# Designing a minibinder against a cyanobacterial TY-Chap domain

A tryptophan sat in a loop at one side of the binding site, offering a broad aromatic ring and an NH that could donate a hydrogen bond. It belonged to the target, a TY-Chap central domain-containing protein from Cyanobacteriota, possibly represented here by just one domain. The structures and binding effects below, however plausible, were all computed, and none was measured.

Target sequence: MGPTDRLDAEVFATEAQQQCFAAIAAALMAAGRWPRRPAVRSPILTLNQDETTVAIEVQPYGSTESWVAVWSYLVTGCPLSADLLLFLLRENFNVRFGVFAIAGVGDVVFRARLLGSSCTVDKLLAVVNEVGAVTTQWDRVIAEHWGGERAAERMCYPDWVPVMAAPAPPWRQGG

Starting binder sequence: SNEEEQIEMVEELLRLFEEIESKDEVDEELVKKFNEVLKEKAEKFPKVAPKVFLLVLMDPSSVVDYVERLRSKQ

Backbone model:
Amino acid sequence: MGPTDRLDAEVFATEAQQQCFAAIAAALMAAGRWPRRPAVRSPILTLNQDETTVAIEVQPYGSTESWVAVWSYLVTGCPLSADLLLFLLRENFNVRFGVFAIAGVGDVVFRARLLGSSCTVDKLLAVVNEVGAVTTQWDRVIAEHWGGERAAERMCYPDWVPVMAAPAPPWRQGG
Amino acid sequence: SNEEEQIEMVEELLRLFEEIESKDEVDEELVKKFNEVLKEKAEKFPKVAPKVFLLVLMDPSSVVDYVERLRSKQ
């Protein structure tokens, strides 16, 4: 198995995903936004945006399409109170793109999505700018009112890891 | 030969990547040249060039192995 075959098998499920990821990486470089590799082999690139790190993740969508997630952490280790969760749900009504979400056991993230076939560099960078802006608008407020640490102060870009999938709700974990 | 042209592509992309990475700041002329070479090679090798680009980007230490595999086919 050659190096390119090993990279494909370890990182990409489909050729469409690989092509989308490569096109995004090349387009960011051409736009002067040199992406950084993640610490693990994954279909994720990172950019510094404002005071935070924004991740760009490419996932398969069937065999011929991809979807692109653009996301960032706001706070880590945040106690998850009803007041916080209601704030996040209500603010999700106000944001232009994306949603606030919970990752892991107490990480607040903001995440927007594009179809890979629709993902021009101009649209991608607009979404990167939006994710960065929402993150920097709310990260301190959330940390001050509900706790946790701002991700910008704790998670330097070299230590970033991919967002783990949210656990299934309790009523689906039975079996 | 086809293998020789692919070796030249791999070495050229790696050399440009390393030169870009050696700079303290992003050199826009080098990035432009890297992208022009990649575009040219993708026209000639549409399935291989994107994979070589990703190998250079994501696992540059494996590029030497790739070149040696190509040379062993000659």
């Amino acid at each position: 198995m050659g190096p390119t075959d090993r990279l494909d098998a370890e990182v990409f499920a489909t050729e469409a995903q690989q092509q989308c990821f490569a096109a995004i990486a090349a387009a960011l470089m051409a736009a002067g936004r040199w992406p950084r590799r993640p610490a693990v082999r994954s279909p994720i690139l990172t950019l510094n945006q404002d005071e935070t790190t924004v991740a760009i993740e490419v996932q398969p969508y069937g065999s011929t399409e991809s979807w692109v997630a653009v996301w960032s952490y706001l706070v880590t280790g945040c106690p998850l109170s009803a007041d916080l969760l209601l704030f996040l749900l209500r603010e999700n009504f106000n944001v232009r793109f994306g949603v606030f979400a919970i990752a892991g056991v107490g990480d607040v993230v903001f995440r927007a999505r594009l179809l890979g076939s629709s993902c021009t560099v101009d649209k991608l960078l607009a979404v990167v700018n939006e994710v960065g802006a929402v993150t920097t608008q709310w990260d301190r407020v959330i940390a001050e009112h509900w706790g946790g640490e701002r991700a910008a102060e704790r998670m330097c870009y070299p230590d970033w890891v991919p967002v783990m999938a949210a656990p299934a709700p309790p009523w689906r974990q039975g079996g | 030969s086809n293998e020789e042209e692919q070796i030249e592509m791999v070495e050229e992309l790696l050399r440009l990547f390393e030169e870009i990475e050696s700079k303290d700041e992003v050199d826009e002329e080098l990035v432009k040249k890297f992208n022009e070479v990649l575009k040219e090679k993708a026209e000639k090798f549409p399935k291989v060039a994107p994979k070589v680009f990703l190998l250079v980007l994501m696992d540059p230490s494996s590029v030497v192995d790739y070149v040696e595999r190509l040379r062993s086919k000659q």

That tryptophan, Trp34, met helices 1 and 2 of the 74-residue binder. The binder's helix 3 lay along a largely nonpolar stretch including target Phe21, Ala22 and Met29, while helix 4 reached the target's N-terminus. A script chose the substitutions, and each variant was built on and compared with the reference, the best design up to that point.

## p.Leu54Asp

With p.Leu54Asp, the binder was predicted to grip the target far more loosely than the starting design did. Leu54, in helix 3, had nestled against target Phe12, Gln18, Phe21 and Ala22, and the variant had no reliable binding pose. Burying a carboxylate among aromatic rings probably cost too much in lost hydration. Leucine stayed.

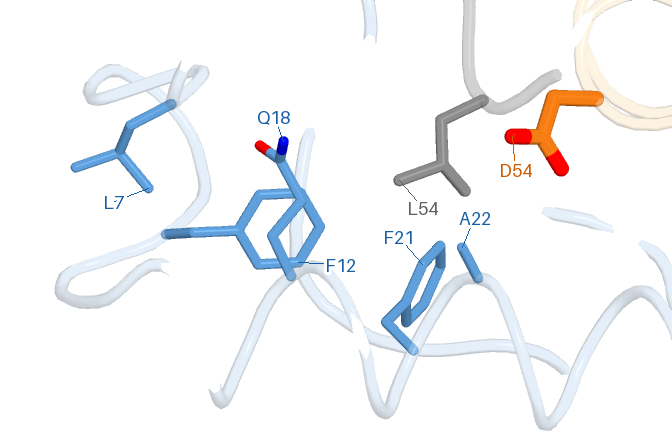
p.Leu54Asp near target Phe12, Gln18, Phe21 and Ala22, with the old side chain in gray, the new one in orange and target residues in blue. Each close-up shows one of several predicted models, with close polar atoms joined by dashes; the discussion ignores those that don't recur across predictions.

## p.Asp65Glu

My read on p.Asp65Glu was a large gain in predicted affinity. In helix 4, Asp65 had only grazed target Pro3, whereas Glu65 rested against it and formed a salt bridge with target Arg6. One extra methylene apparently brought the charge within reach. Binder Val31 lost contact with target Met29, and binder Arg69 came close to the like-charged Arg6, yet this became the reference.

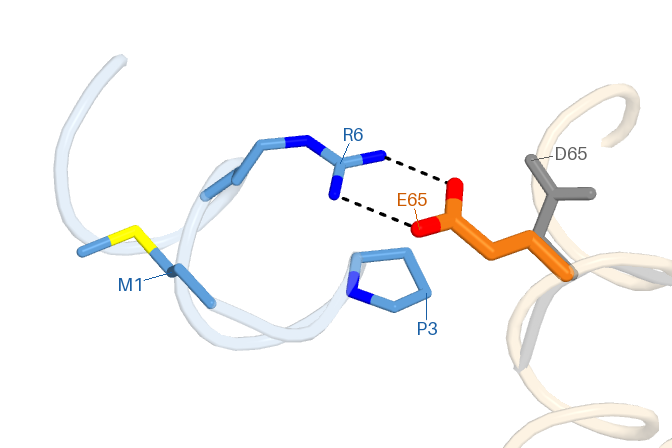
p.Asp65Glu with target Met1, Pro3 and Arg6.

## p.Leu55Tyr

The binder bearing p.Leu55Tyr badly underperformed the reference in the predictions. Leu55, in helix 3, had leaned on target Pro3 and Thr4; with tyrosine, no convincing complex emerged. The large, rigid ring may not have fitted against the target's first helix, and it was dropped.

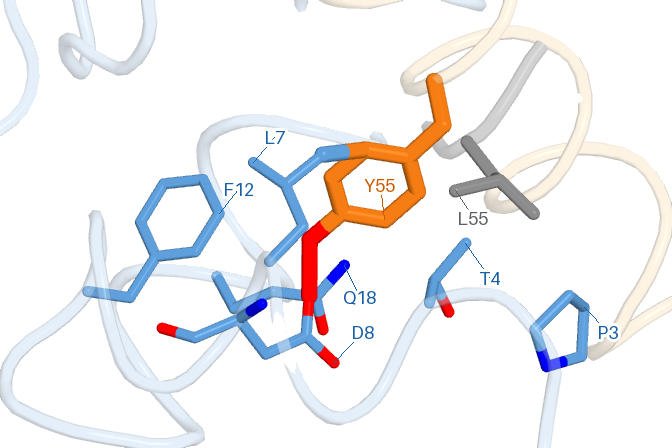
p.Leu55Tyr near target Pro3, Thr4, Leu7 and Asp8.

## p.Leu57Glu

After p.Leu57Glu, the modelled grip was much looser. Leu57, also in helix 3, had touched target Met29, and the variant could not be placed with confidence. A charge likely made a poor partner for that greasy side chain, even with target Arg37 nearby. The reference stood.

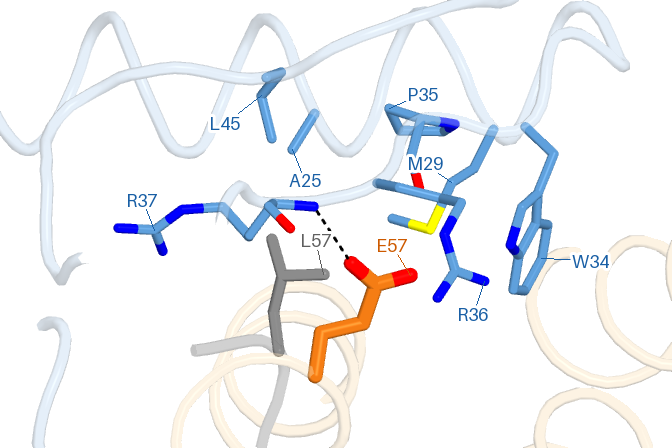
p.Leu57Glu near target Ala25, Met29, Arg37 and Leu45.

## p.Val10Leu/p.Leu57Met

For p.Val10Leu/p.Leu57Met, the prediction was a steep loss of affinity. Val10, in helix 1, had made no lasting target contact, while Leu57 had met target Met29. The pair left no dependable pose and was discarded. A larger residue at 10 might have disturbed the binder's own fold, but neither substitution was tested alone.

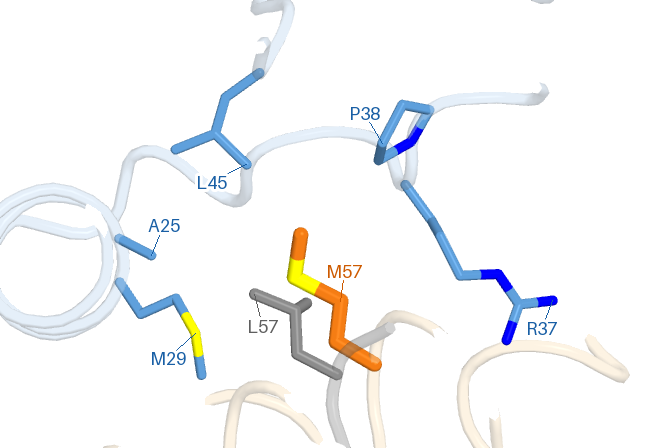
p.Leu57Met, from the p.Val10Leu/p.Leu57Met variant, near target Ala25, Met29, Arg37 and Leu45.

## p.Leu57Met/p.Val67Ile

The binder carrying p.Leu57Met/p.Val67Ile outperformed the reference in predicted binding. Where leucine had reached only target Met29, the longer, flexible Met57 also reached Phe21, Ala25, Arg37 and Leu45. Position 67, in helix 4, had no consistent target contact before or after.

The wider nonpolar contact was an appealing explanation, and it cast suspicion on Leu10 in the previous variant. Still, Ile67 could have helped from within the binder, so the credit went to the pair, and both were carried forward.

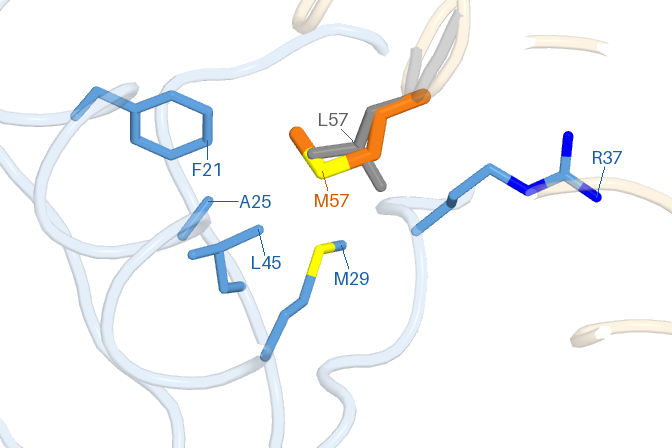
p.Leu57Met, from the p.Leu57Met/p.Val67Ile variant, with target Phe21, Ala25, Met29, Arg37 and Leu45.

## p.Ser62Asp

Once p.Ser62Asp was made, the binder was expected to hold on far more loosely. Ser62, in helix 4, had brushed target Pro3 and Arg6. Asp62 lay against Pro3 and formed salt bridges with target Arg6 and Arg41, while binder Pro60 picked up target Arg37.

These attractive contacts did not explain the loss. Perhaps another acid crowded binder Asp59 and Glu65, which already served those arginines. Serine was kept.

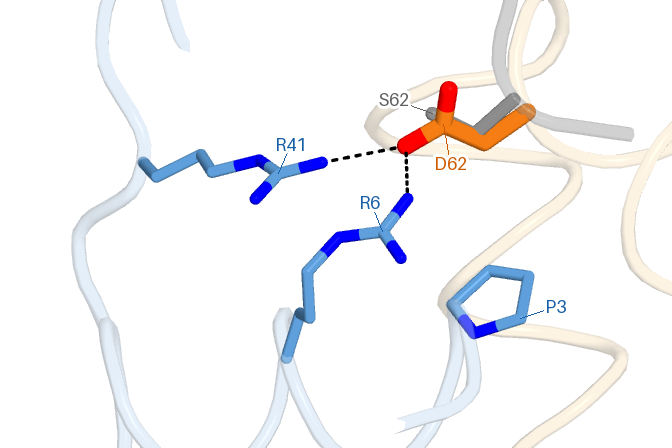
p.Ser62Asp with target Pro3, Arg6 and Arg41.

## p.Pro50Asp

I read p.Pro50Asp as a large drop in computed affinity. Pro50, in helix 3, had only skimmed target Gln18 and Ala22, yet the variant had no trustworthy pose. So light a contact explained little, though a charge beside the nonpolar patch may have been costly. It was set aside.

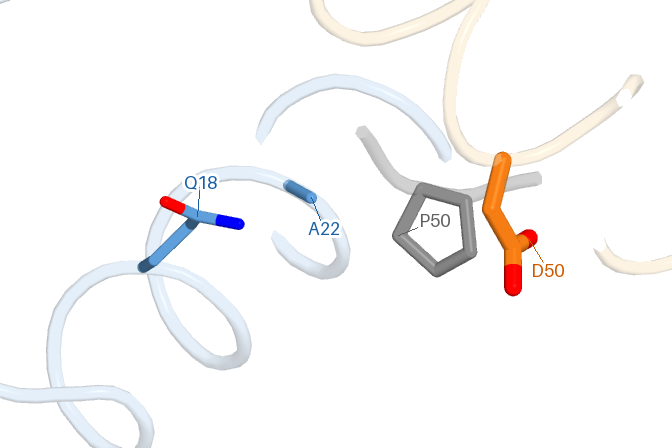
p.Pro50Asp near target Gln18 and Ala22.

## p.Met57Asn

The p.Met57Asn binder fell far short of the reference in the predictions. Methionine had spanned target Phe21, Ala25, Met29, Arg37 and Leu45, and asparagine gave no credible complex. Together with the glutamate result, this suggested that the pocket needed a nonpolar occupant, since even a neutral polar one fared poorly. Met57 remained.

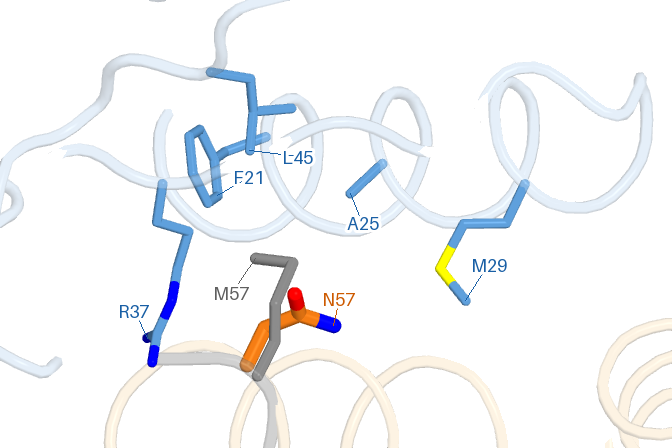
p.Met57Asn near target Phe21, Ala25, Met29, Arg37 and Leu45.

## p.Asn35Met

With p.Asn35Met, the binder was predicted to grip more tightly than the reference. Asn35, in helix 2, had touched only target Ala30, while Met35 stretched across Ala26, Met29 and Ala30. Those side chains offered an amide no hydrogen bonds, so a flexible nonpolar chain plausibly covered them better. This became the new reference.

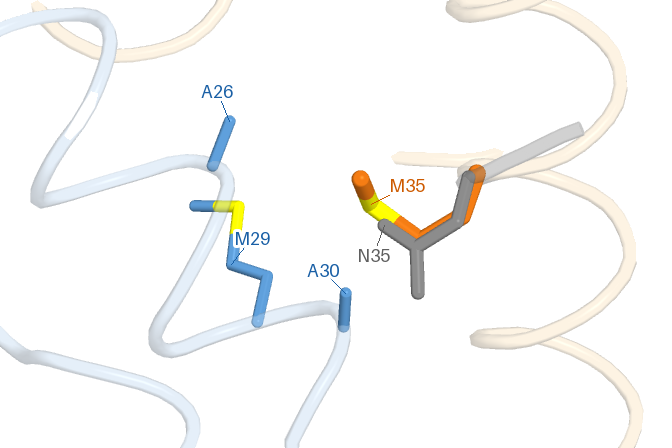
p.Asn35Met with target Ala26, Met29 and Ala30.

## p.Met58Leu/p.Ser62Thr

My reading of p.Met58Leu/p.Ser62Thr was a major loss of predicted affinity. Met58, in helix 3, had tucked against target Leu7, Val11 and Phe21, and Ser62 had sat at the fringe of target Pro3 and Arg6. The variant had no reliable pose. Both substitutions added branching that could have caused crowding, but their effects could not be separated, and neither was kept.

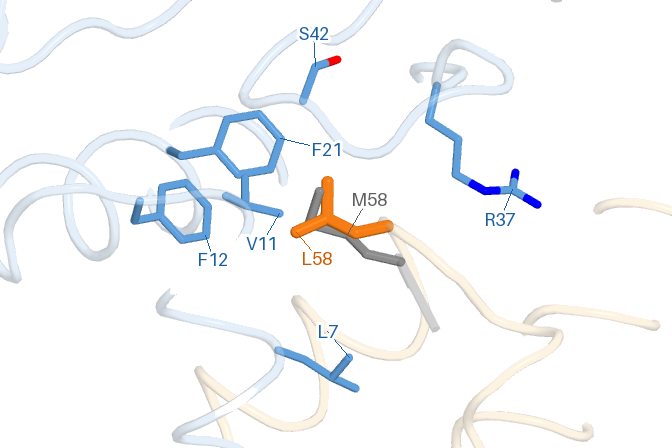
p.Met58Leu, from the p.Met58Leu/p.Ser62Thr variant, near target Leu7, Val11, Phe12 and Phe21.

## p.Glu65Ile

The binder bearing p.Glu65Ile trailed the reference by a wide margin in modelled binding. Glutamate's contact with target Pro3 and salt bridge to Arg6 both vanished, and isoleucine made no lasting contact in their place. Considered alongside the original aspartate, this suggested that the position needed both length and negative charge. Glu65 stayed.

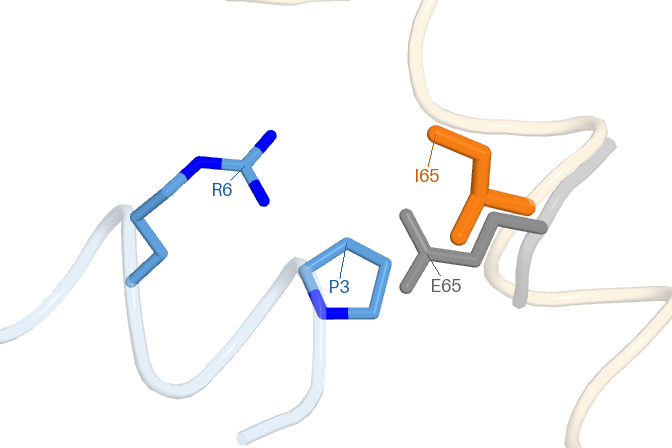
p.Glu65Ile with target Pro3 and Arg6.

## p.Glu21Gln

After p.Glu21Gln, the predicted grip was looser. In the reference, Glu21 of helix 1 hydrogen-bonded to target Trp34 and formed a salt bridge with target Arg37. Glutamine preserved the hydrogen bond but not the bridge. Binder Phe34 also lost touch with target Trp34, as did binder Met57 with Arg37. The charge seemed to help organize this corner of the interface, and glutamate was retained.

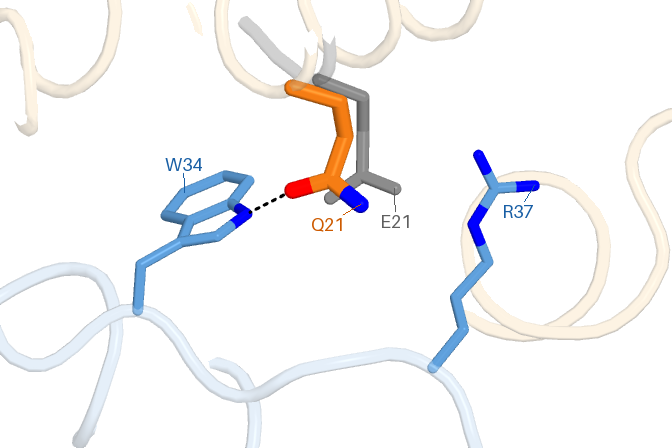
p.Glu21Gln with target Trp34 and Arg37.

## p.Pro50Asn

For p.Pro50Asn, the forecast was a gain in affinity. Pro50 had no consistent target contact in this reference, whereas Asn50 settled against target Ala22, and binder Met57 regained a contact with target Leu45. Asparagine is about the size of aspartate, so the earlier loss here probably reflected charge more than a need for proline, although the reference had changed in between. Asn50 was carried forward.

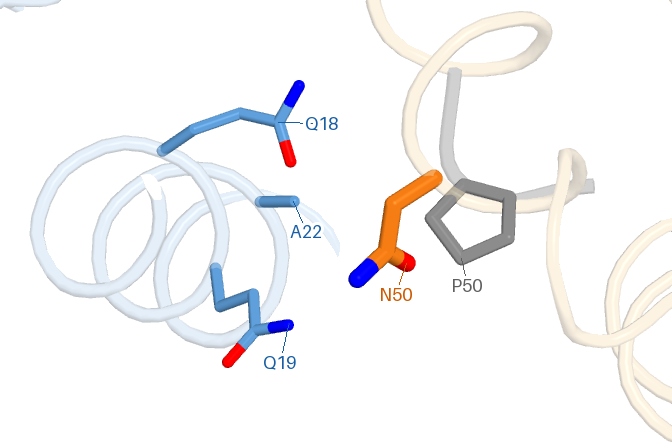
p.Pro50Asn with target Gln18, Gln19 and Ala22.

## p.Leu55Ile/p.Glu65Gln

The binder with p.Leu55Ile/p.Glu65Gln was computed to perform far below the reference. Leu55 had fitted against target Pro3, Thr4 and Leu7, while Glu65 had touched Pro3 and paired with Arg6. No convincing pose survived. Either isoleucine's branching near the backbone or glutamine's missing charge could have been responsible, and both were dropped.

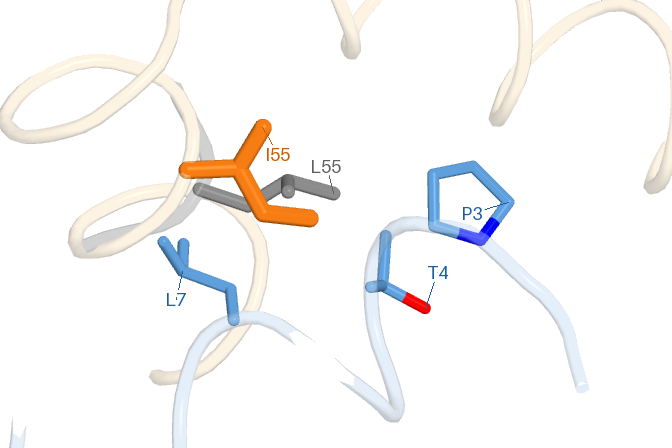
p.Leu55Ile, from the p.Leu55Ile/p.Glu65Gln variant, near target Pro3, Thr4 and Leu7.

## p.Leu38Gln

Once p.Leu38Gln was made, the binder was predicted to grip about as tightly as the reference. Leu38, in helix 2, had only grazed target Ala26, and glutamine made no persistent contact. This peripheral position apparently had little to lose by turning polar. The reference was unchanged.

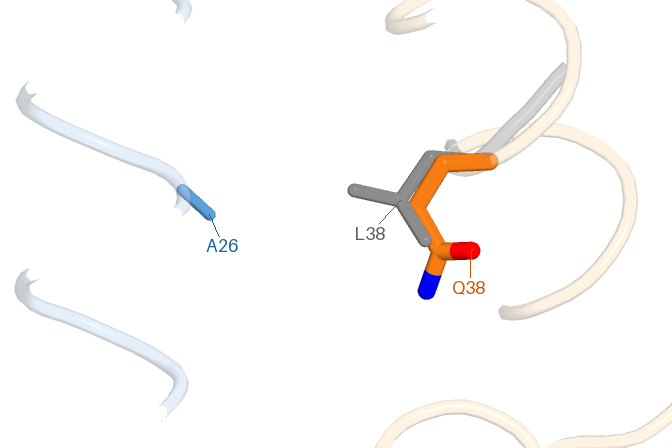
p.Leu38Gln with target Ala26.

## The final design

The best design carried p.Asn35Met/p.Pro50Asn/p.Leu57Met/p.Asp65Glu/p.Val67Ile. It had a confidently modelled interface and was predicted to bind far better than the starting binder.

Final binder sequence: SNEEEQIEMVEELLRLFEEIESKDEVDEELVKKFMEVLKEKAEKFPKVANKVFLLVMMDPSSVVEYIERLRSKQ

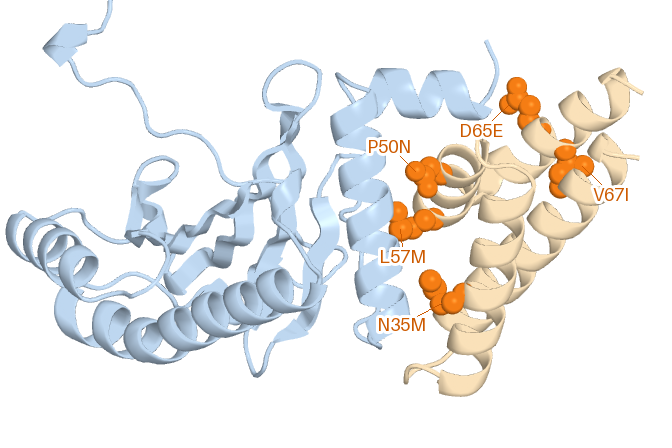
The whole final complex, with the target in pale blue, the binder in pale orange and side chains that differ from the start as orange spheres.

## What this target wanted

The predictions favored a nonpolar face on binder helix 3: Leu54 against target Phe12 and Phe21, Leu55 against Pro3 and Leu7, Met57 between Met29 and Leu45, and Met58 against Leu7 and Val11. Binder Met35 extended that face over target Ala26 and Ala30, with neutral Asn50 beside target Ala22. Binder Phe53 lay across the same target helix, and binder Phe17, Ile20, Val31 and Phe34 surrounded target Trp34, though none of these was varied.

Around the rim, the predictions favored well-placed charges: binder Glu65 for target Arg6, and binder Glu21 for target Arg37 and Trp34. Binder Lys51 and Asp59, both untested, paired with target Asp8 and Arg41.

They disfavored aspartate at binder positions 50 and 54, polar residues at 57, a bulky ring at 55, and removing the charge at 21 or 65. They also disfavored aspartate at 62, where new salt bridges came with much weaker predicted binding.